A binder for this site has to cover a largely nonpolar stretch of helix while accommodating the polar and charged groups around it. Burying nonpolar surface is generally favorable, but stripping water from a polar group is costly unless it finds a new partner. The target is a 4Fe-4S ferredoxin-type domain-containing protein from Mycoplasmatota, and the binder is a helical miniprotein of 65 residues. All structures and binding effects here are model predictions, and experiments might show something different.

Target sequence: MTDFSPISDQEQKIIDQALKIFLENSTVPCTSCQYCLPCTVGIDIPALFKIYNHYLITKHKSEFIREYEKIVLDKRADQCISCGECMTHCPQKINIPVRMQEIVELYENIKST

Starting binder: MRDRVERKLDRIAAEYGENGKIAKKALKLVLENVDDEESMERMARALKEMAPEEFKEIIEDYLNS

At the start, the binder's second and third helices lie against the target helix bearing Ile14, Ile15, Ala18, Leu19, Ile21 and Phe22. Each mutant carries one mutation in the binder and is compared with the reference, the best design so far, which is initially the starting binder.

## Mutant 1: Leu47

The mutation puts tryptophan in place of Leu47, a third-helix residue resting on the target's Ala18, Leu19 and Phe22. It is predicted to be harmful. No reliable binding pose emerges, probably because the bulky indole cannot fit the space that leucine fills.

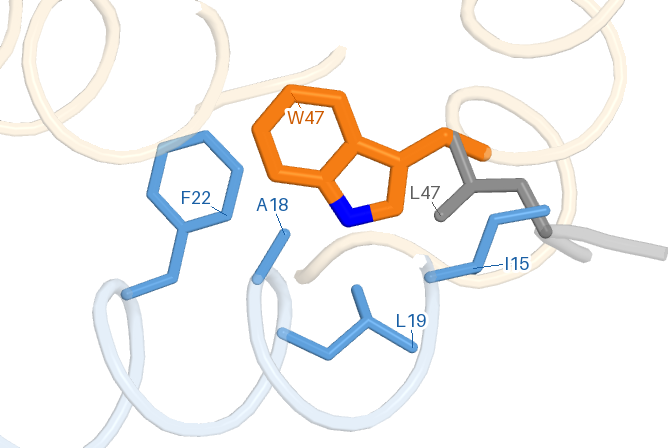
Tryptophan in place of Leu47, with the old side chain gray, the new one orange and target residues Ile15, Ala18, Leu19 and Phe22 blue. Each close-up shows one of several predicted models, with close polar atoms joined by dashes; the discussion ignores those that don't recur across predictions.

## Mutant 2: Ile22

In the second helix, Ile22 touches the target's Phe22 and Asn25. With valine in its place, computed binding is about unchanged. Valine keeps both contacts and adds target Ile21, while binder Met50 loses target Gln12. The two branched side chains seem to fit similarly, and the reference stays.

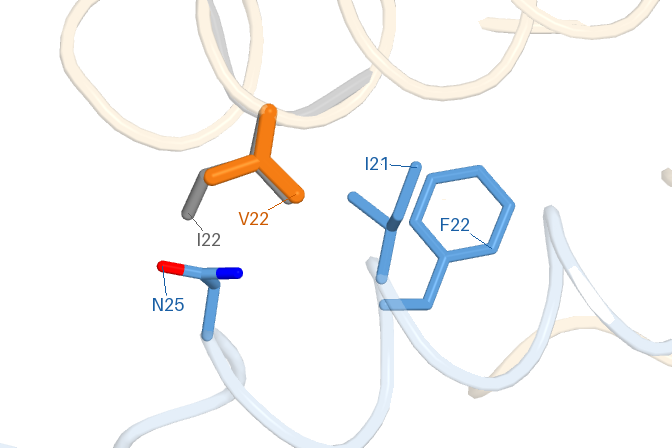
Valine in place of Ile22 near target Ile21, Phe22 and Asn25, with the old binder overlaid on the new pose.

## Mutant 3: Lys25

Leucine goes in place of Lys25, a second-helix residue that only grazes target Ile21. The mutation is predicted to be harmless, but brings no gain. Leucine's contact is just as faint, so the added hydrophobicity apparently has little to cover.

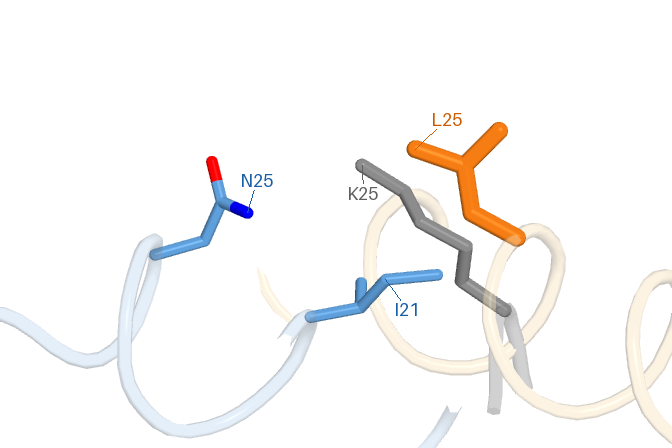
Leucine in place of Lys25, with target Ile21 and Asn25.

## Mutant 4: Ala51

Ala51 sits in the loop after the third helix, against target Phe22. Glutamate in its place scores below the reference. The complex has no dependable pose, and a plausible cause is the larger, charged side chain being pushed against a nonpolar ring.

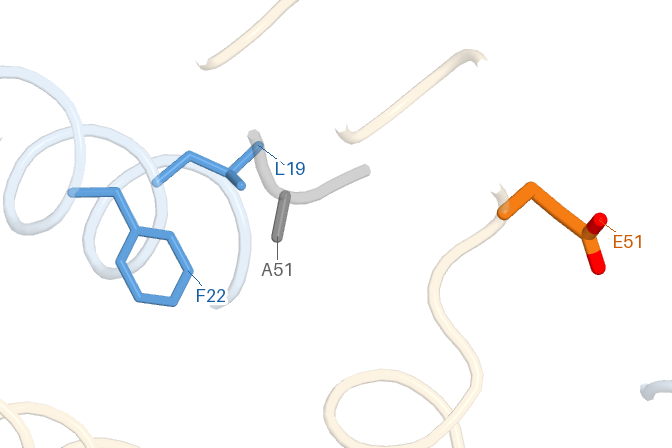
Glutamate in place of Ala51, overlaid on the earlier pose beside target Leu19 and Phe22.

## Mutant 5: Ile22

This mutant has alanine in place of Ile22, trimming the side chain that meets target Phe22 and Asn25 to a methyl group. The modelled interface improves, and this becomes the reference.

Ala22 keeps both partners and adds target Ser26. Binder Asn19 now touches target Phe22 and Ser26 and hydrogen bonds to the backbone of target Thr27. Meanwhile, binder Leu47 and Ala51 leave Phe22, and binder Met50 leaves target Gln12. Removing the branch, which valine retains, may let this end of the helix settle closer to the target.

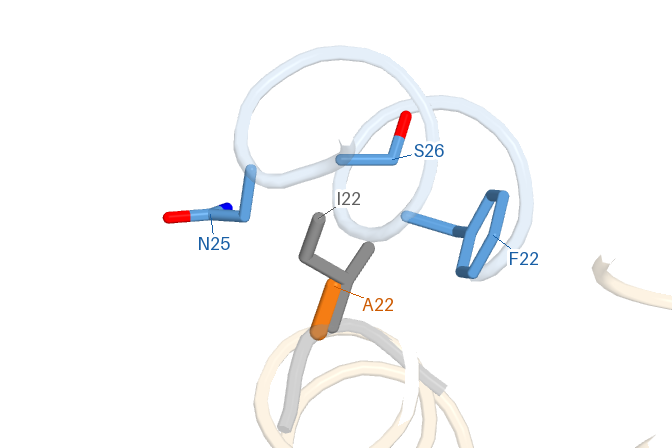
Alanine in place of Ile22 near target Phe22, Asn25 and Ser26, with the old binder overlaid on the new pose.

## Mutant 6: Met43

Asparagine is tried in place of Met43, which reaches from the third helix to target Glu11, Ile14 and Ile15. Computed binding goes down sharply. Asn43 hydrogen bonds to Glu11 but touches neither isoleucine, and despite a few new contacts elsewhere, binder Asn19 loses its hold on the target. One polar bond seems a poor exchange for methionine's nonpolar coverage.

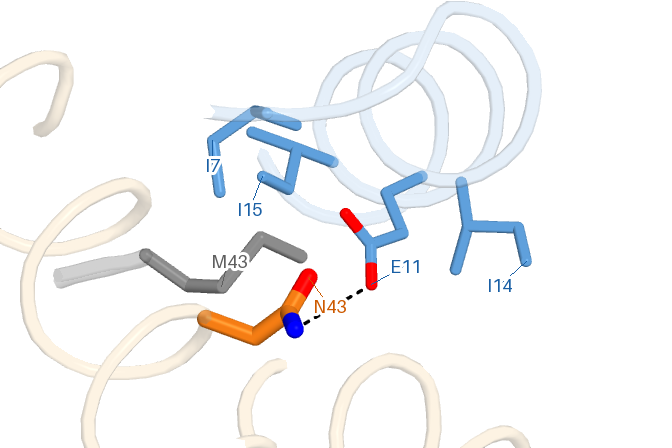
Asparagine in place of Met43, with target Ile7, Glu11, Ile14 and Ile15.

## Mutant 7: Ala23

Here isoleucine stands in place of Ala23, a second-helix residue touching target Phe22. The mutation is predicted to be helpful and is carried forward alongside Ala22.

Ile23 still touches only Phe22, but binder Phe55 gains target Ser26 and Pro29. The binder's Asn19, Ala22 and Ala26 lose target Phe22, Ser26 and Ile21, respectively. The larger side chain may fill space beside the ring and help position the fourth helix.

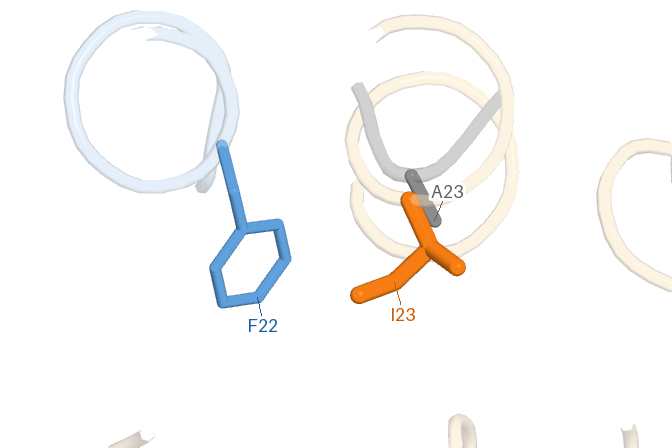
Isoleucine in place of Ala23, with target Phe22.

## Mutant 8: Asn19

Early in the second helix, Asn19 touches target Ser26 and hydrogen bonds to target Thr27, including its backbone. With leucine in its place, the modelled interface deteriorates severely. No trustworthy pose remains. Leucine is similar in size but cannot form side-chain hydrogen bonds, which suggests that the amide anchors this target loop.

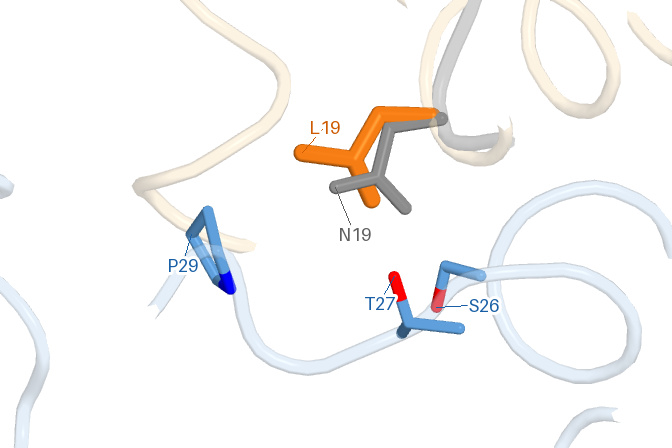
Leucine in place of Asn19, overlaid on the earlier pose beside target Ser26, Thr27 and Pro29.

## Mutant 9: Ala44

The mutation is valine in place of Ala44, a third-helix residue with no consistent target contact. The mutant scores above the reference and replaces it, keeping Ala22 and Ile23. Val44 makes no consistent contact either, yet binder Ala22 regains target Ser26 and binder Ala26 regains target Ile21. Better packing within the binder is a possible cause, though the contacts do not establish it.

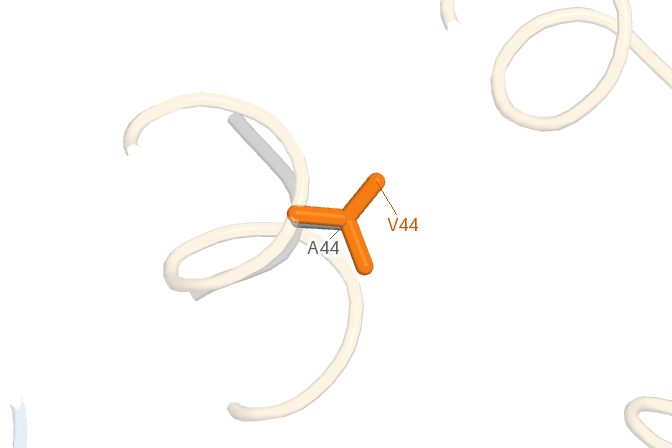
Valine in place of Ala44, with no target residue near enough to draw.

## Mutant 10: Ala26

From the second helix, Ala26 faces target Ala18, Ile21 and Phe22. Methionine in its place is predicted to be very harmful. Met26 keeps Ala18 and Phe22 but loses Ile21. Binder Phe55 also leaves target Leu23 and Ser26, and the salt bridge from binder Glu53 to target Lys93 disappears. The long side chain probably wedges apart closely fitted surfaces.

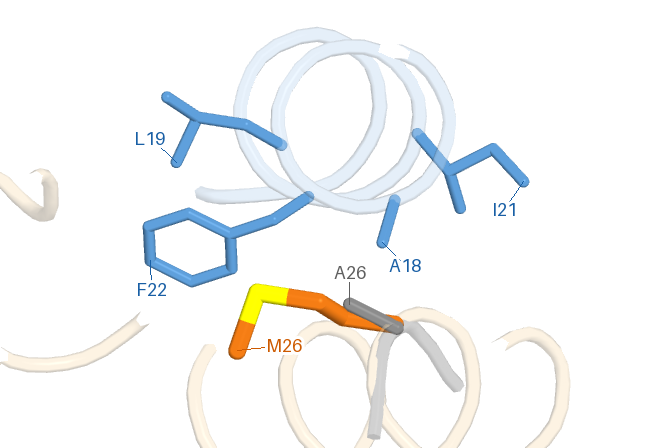
Methionine in place of Ala26, with target Ala18, Leu19, Ile21 and Phe22.

## Mutant 11: Lys25

Glutamine goes in place of Lys25, which now lies against target Ile21 and hydrogen bonds to target Asn25. The mutant scores about level with the reference, which stays. Gln25 keeps Ile21 without the hydrogen bond, and binder Ala22 loses target Ser26. Together with the earlier leucine, this suggests a tolerant position where the charge adds little.

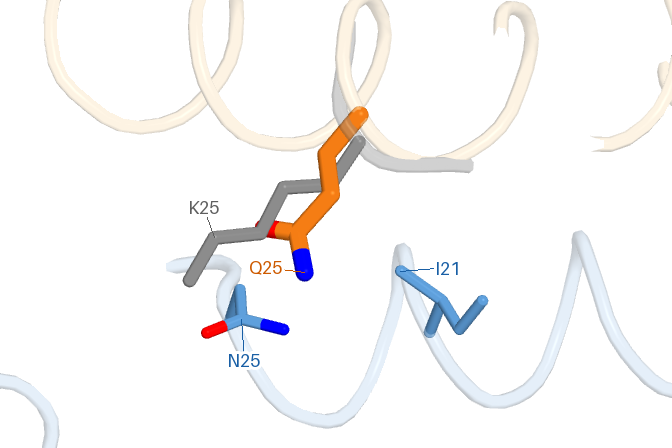
Glutamine in place of Lys25, with target Ile21 and Asn25.

## Mutant 12: Glu53

Glu53, in the fourth helix, forms a salt bridge with target Lys93. With arginine in its place, computed binding goes down. Arg53 still touches the lysine, but the two positive charges presumably repel. Binder Ala22 also loses target Ser26, and binder Glu54 loses target Ile94.

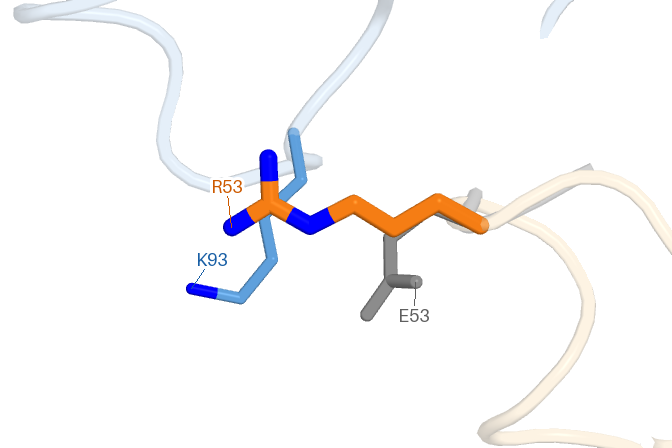
Arginine in place of Glu53, with target Lys93.

## Mutant 13: Met1

This mutant carries tryptophan in place of Met1, at the binder's N-terminus, with no regular target contact. It scores far below the reference. Tryptophan has no regular contact either, so the interface contacts leave the drop unexplained.

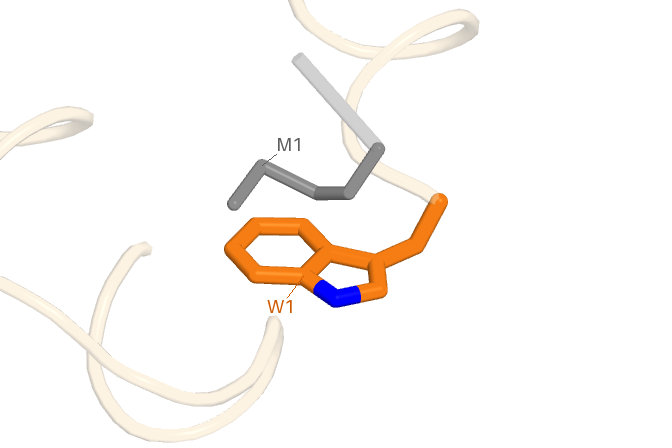
Tryptophan in place of Met1, with no target residue near enough to draw.

## Mutant 14: Asn19

Threonine is put in place of Asn19, which touches target Ser26 and Thr27 and hydrogen bonds to the latter. Computed binding goes down steeply, leaving no credible pose. Although threonine can hydrogen bond, its hydroxyl probably lacks the reach and geometry of the amide.

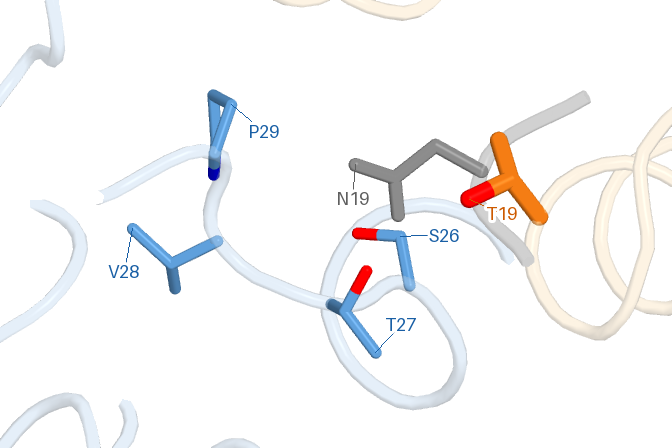
Threonine in place of Asn19, with target Ser26, Thr27, Val28 and Pro29.

## Mutant 15: Asn19

Serine in place of Asn19 offers a smaller, unbranched side chain at the same contact with target Ser26 and Thr27. The modelled interface deteriorates badly, and the pose is uncertain. Branching alone is therefore unlikely to explain the threonine result. What leucine, threonine and serine all lack is an amide, able to donate and accept hydrogen bonds through separate atoms.

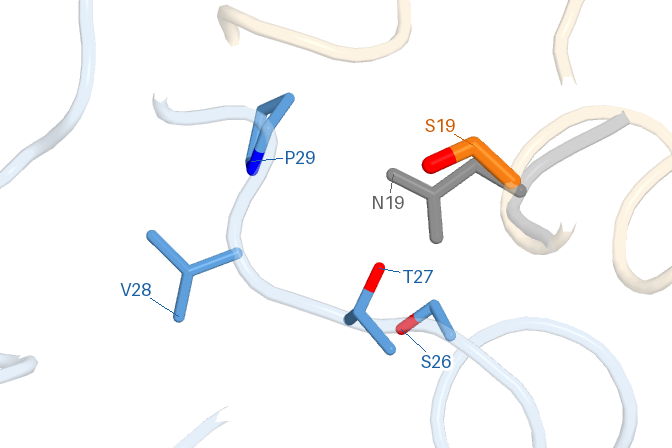
Serine in place of Asn19, overlaid on the earlier pose beside target Ser26, Thr27, Val28 and Pro29.

## Mutant 16: Arg42

In the third helix, Arg42 lies along target Ser5 and Ile7 and forms a salt bridge with target Glu11. Leucine in its place is predicted to be strongly harmful. No pose can be assigned with confidence. Losing both arginine's charge and its long reach likely loosens this end of the interface.

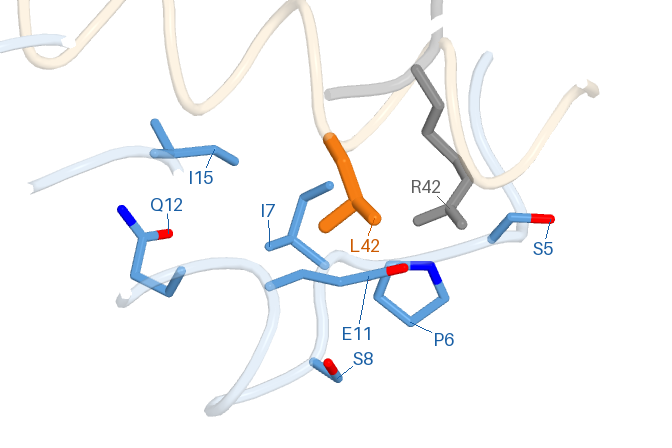
Leucine in place of Arg42, overlaid on the earlier pose, with target residues including Ser5, Ile7 and Glu11.

## Mutant 17: Glu54

The mutation puts glycine in place of Glu54, a fourth-helix residue touching target Pro29 and Ile94. The result scores far below the reference. Gly54 merely brushes target Gln92, binder Glu53 loses its salt bridge, and binder Phe55 leaves target Leu23. Glycine removes the packing surface and may also weaken the helix that presents these neighbors.

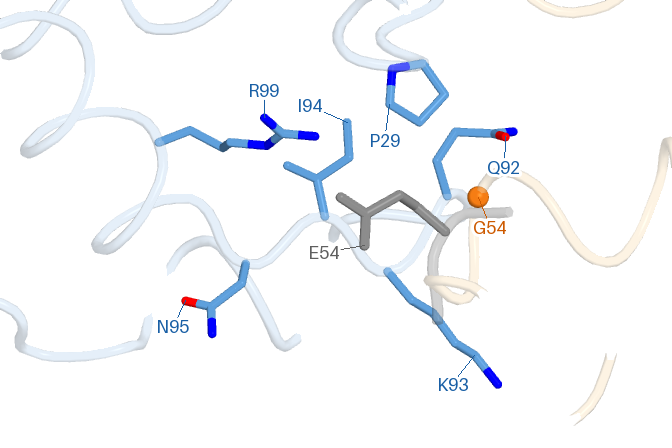
Glycine in place of Glu54, with target residues including Pro29, Gln92, Lys93 and Ile94.

## Mutant 18: Phe55

Phe55 extends from the fourth helix to target Phe22, Leu23, Ser26 and Pro29. With glutamine in its place, computed binding goes down heavily. No convincing pose is found, probably because a flexible polar side chain cannot replace a broad ring on this mostly nonpolar patch.

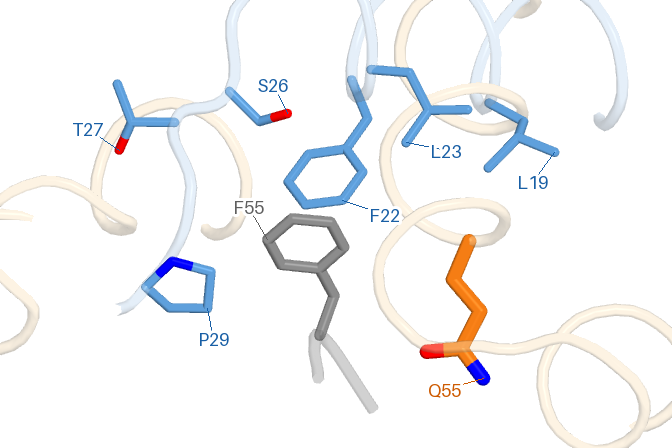
Glutamine in place of Phe55, overlaid on the earlier pose, with target residues including Phe22, Leu23, Ser26 and Pro29.

## What the target asks of a binder

The best design is mutant 9, with alanine in place of Ile22, isoleucine in place of Ala23 and valine in place of Ala44. It scores far above the starting binder, and its interface is predicted with confidence.

Final binder: MRDRVERKLDRIAAEYGENGKAIKKALKLVLENVDDEESMERMVRALKEMAPEEFKEIIEDYLNS

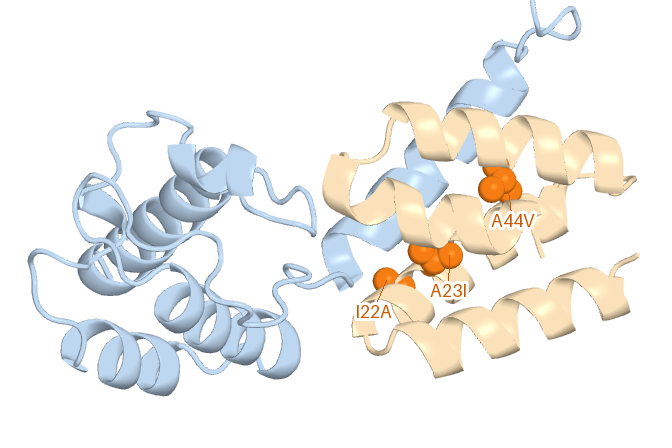
The final complex, with the target pale blue, the binder pale orange and side chains that differ from the start as orange spheres.

The predictions favor a nonpolar center with carefully matched sizes. Small side chains suit binder positions 22 and 26, close to the target helix, while Ile23 and Phe55 supply bulk around target Phe22. Binder Met43 and Leu47 cover target Ile14, Ile15, Ala18 and Leu19 between them. Valine is preferred to alanine at binder position 44, apparently through an indirect effect.

Around that center, the predictions favor specific partners: the amide of binder Asn19 for target Thr27, binder Arg42 for target Glu11, and binder Glu53 for target Lys93, with binder Glu54 resting on target Pro29 and Ile94. Binder position 25 tolerates both substitutions tried.

In the binder, they argue against extra bulk at 26 or 47, polar replacements at 43 or 55, glycine at 54, a positive charge at 53, and giving up Asn19 or Arg42. Glutamate at 51 is disfavored in the starting design, and tryptophan at position 1 is disfavored for reasons that remain unclear.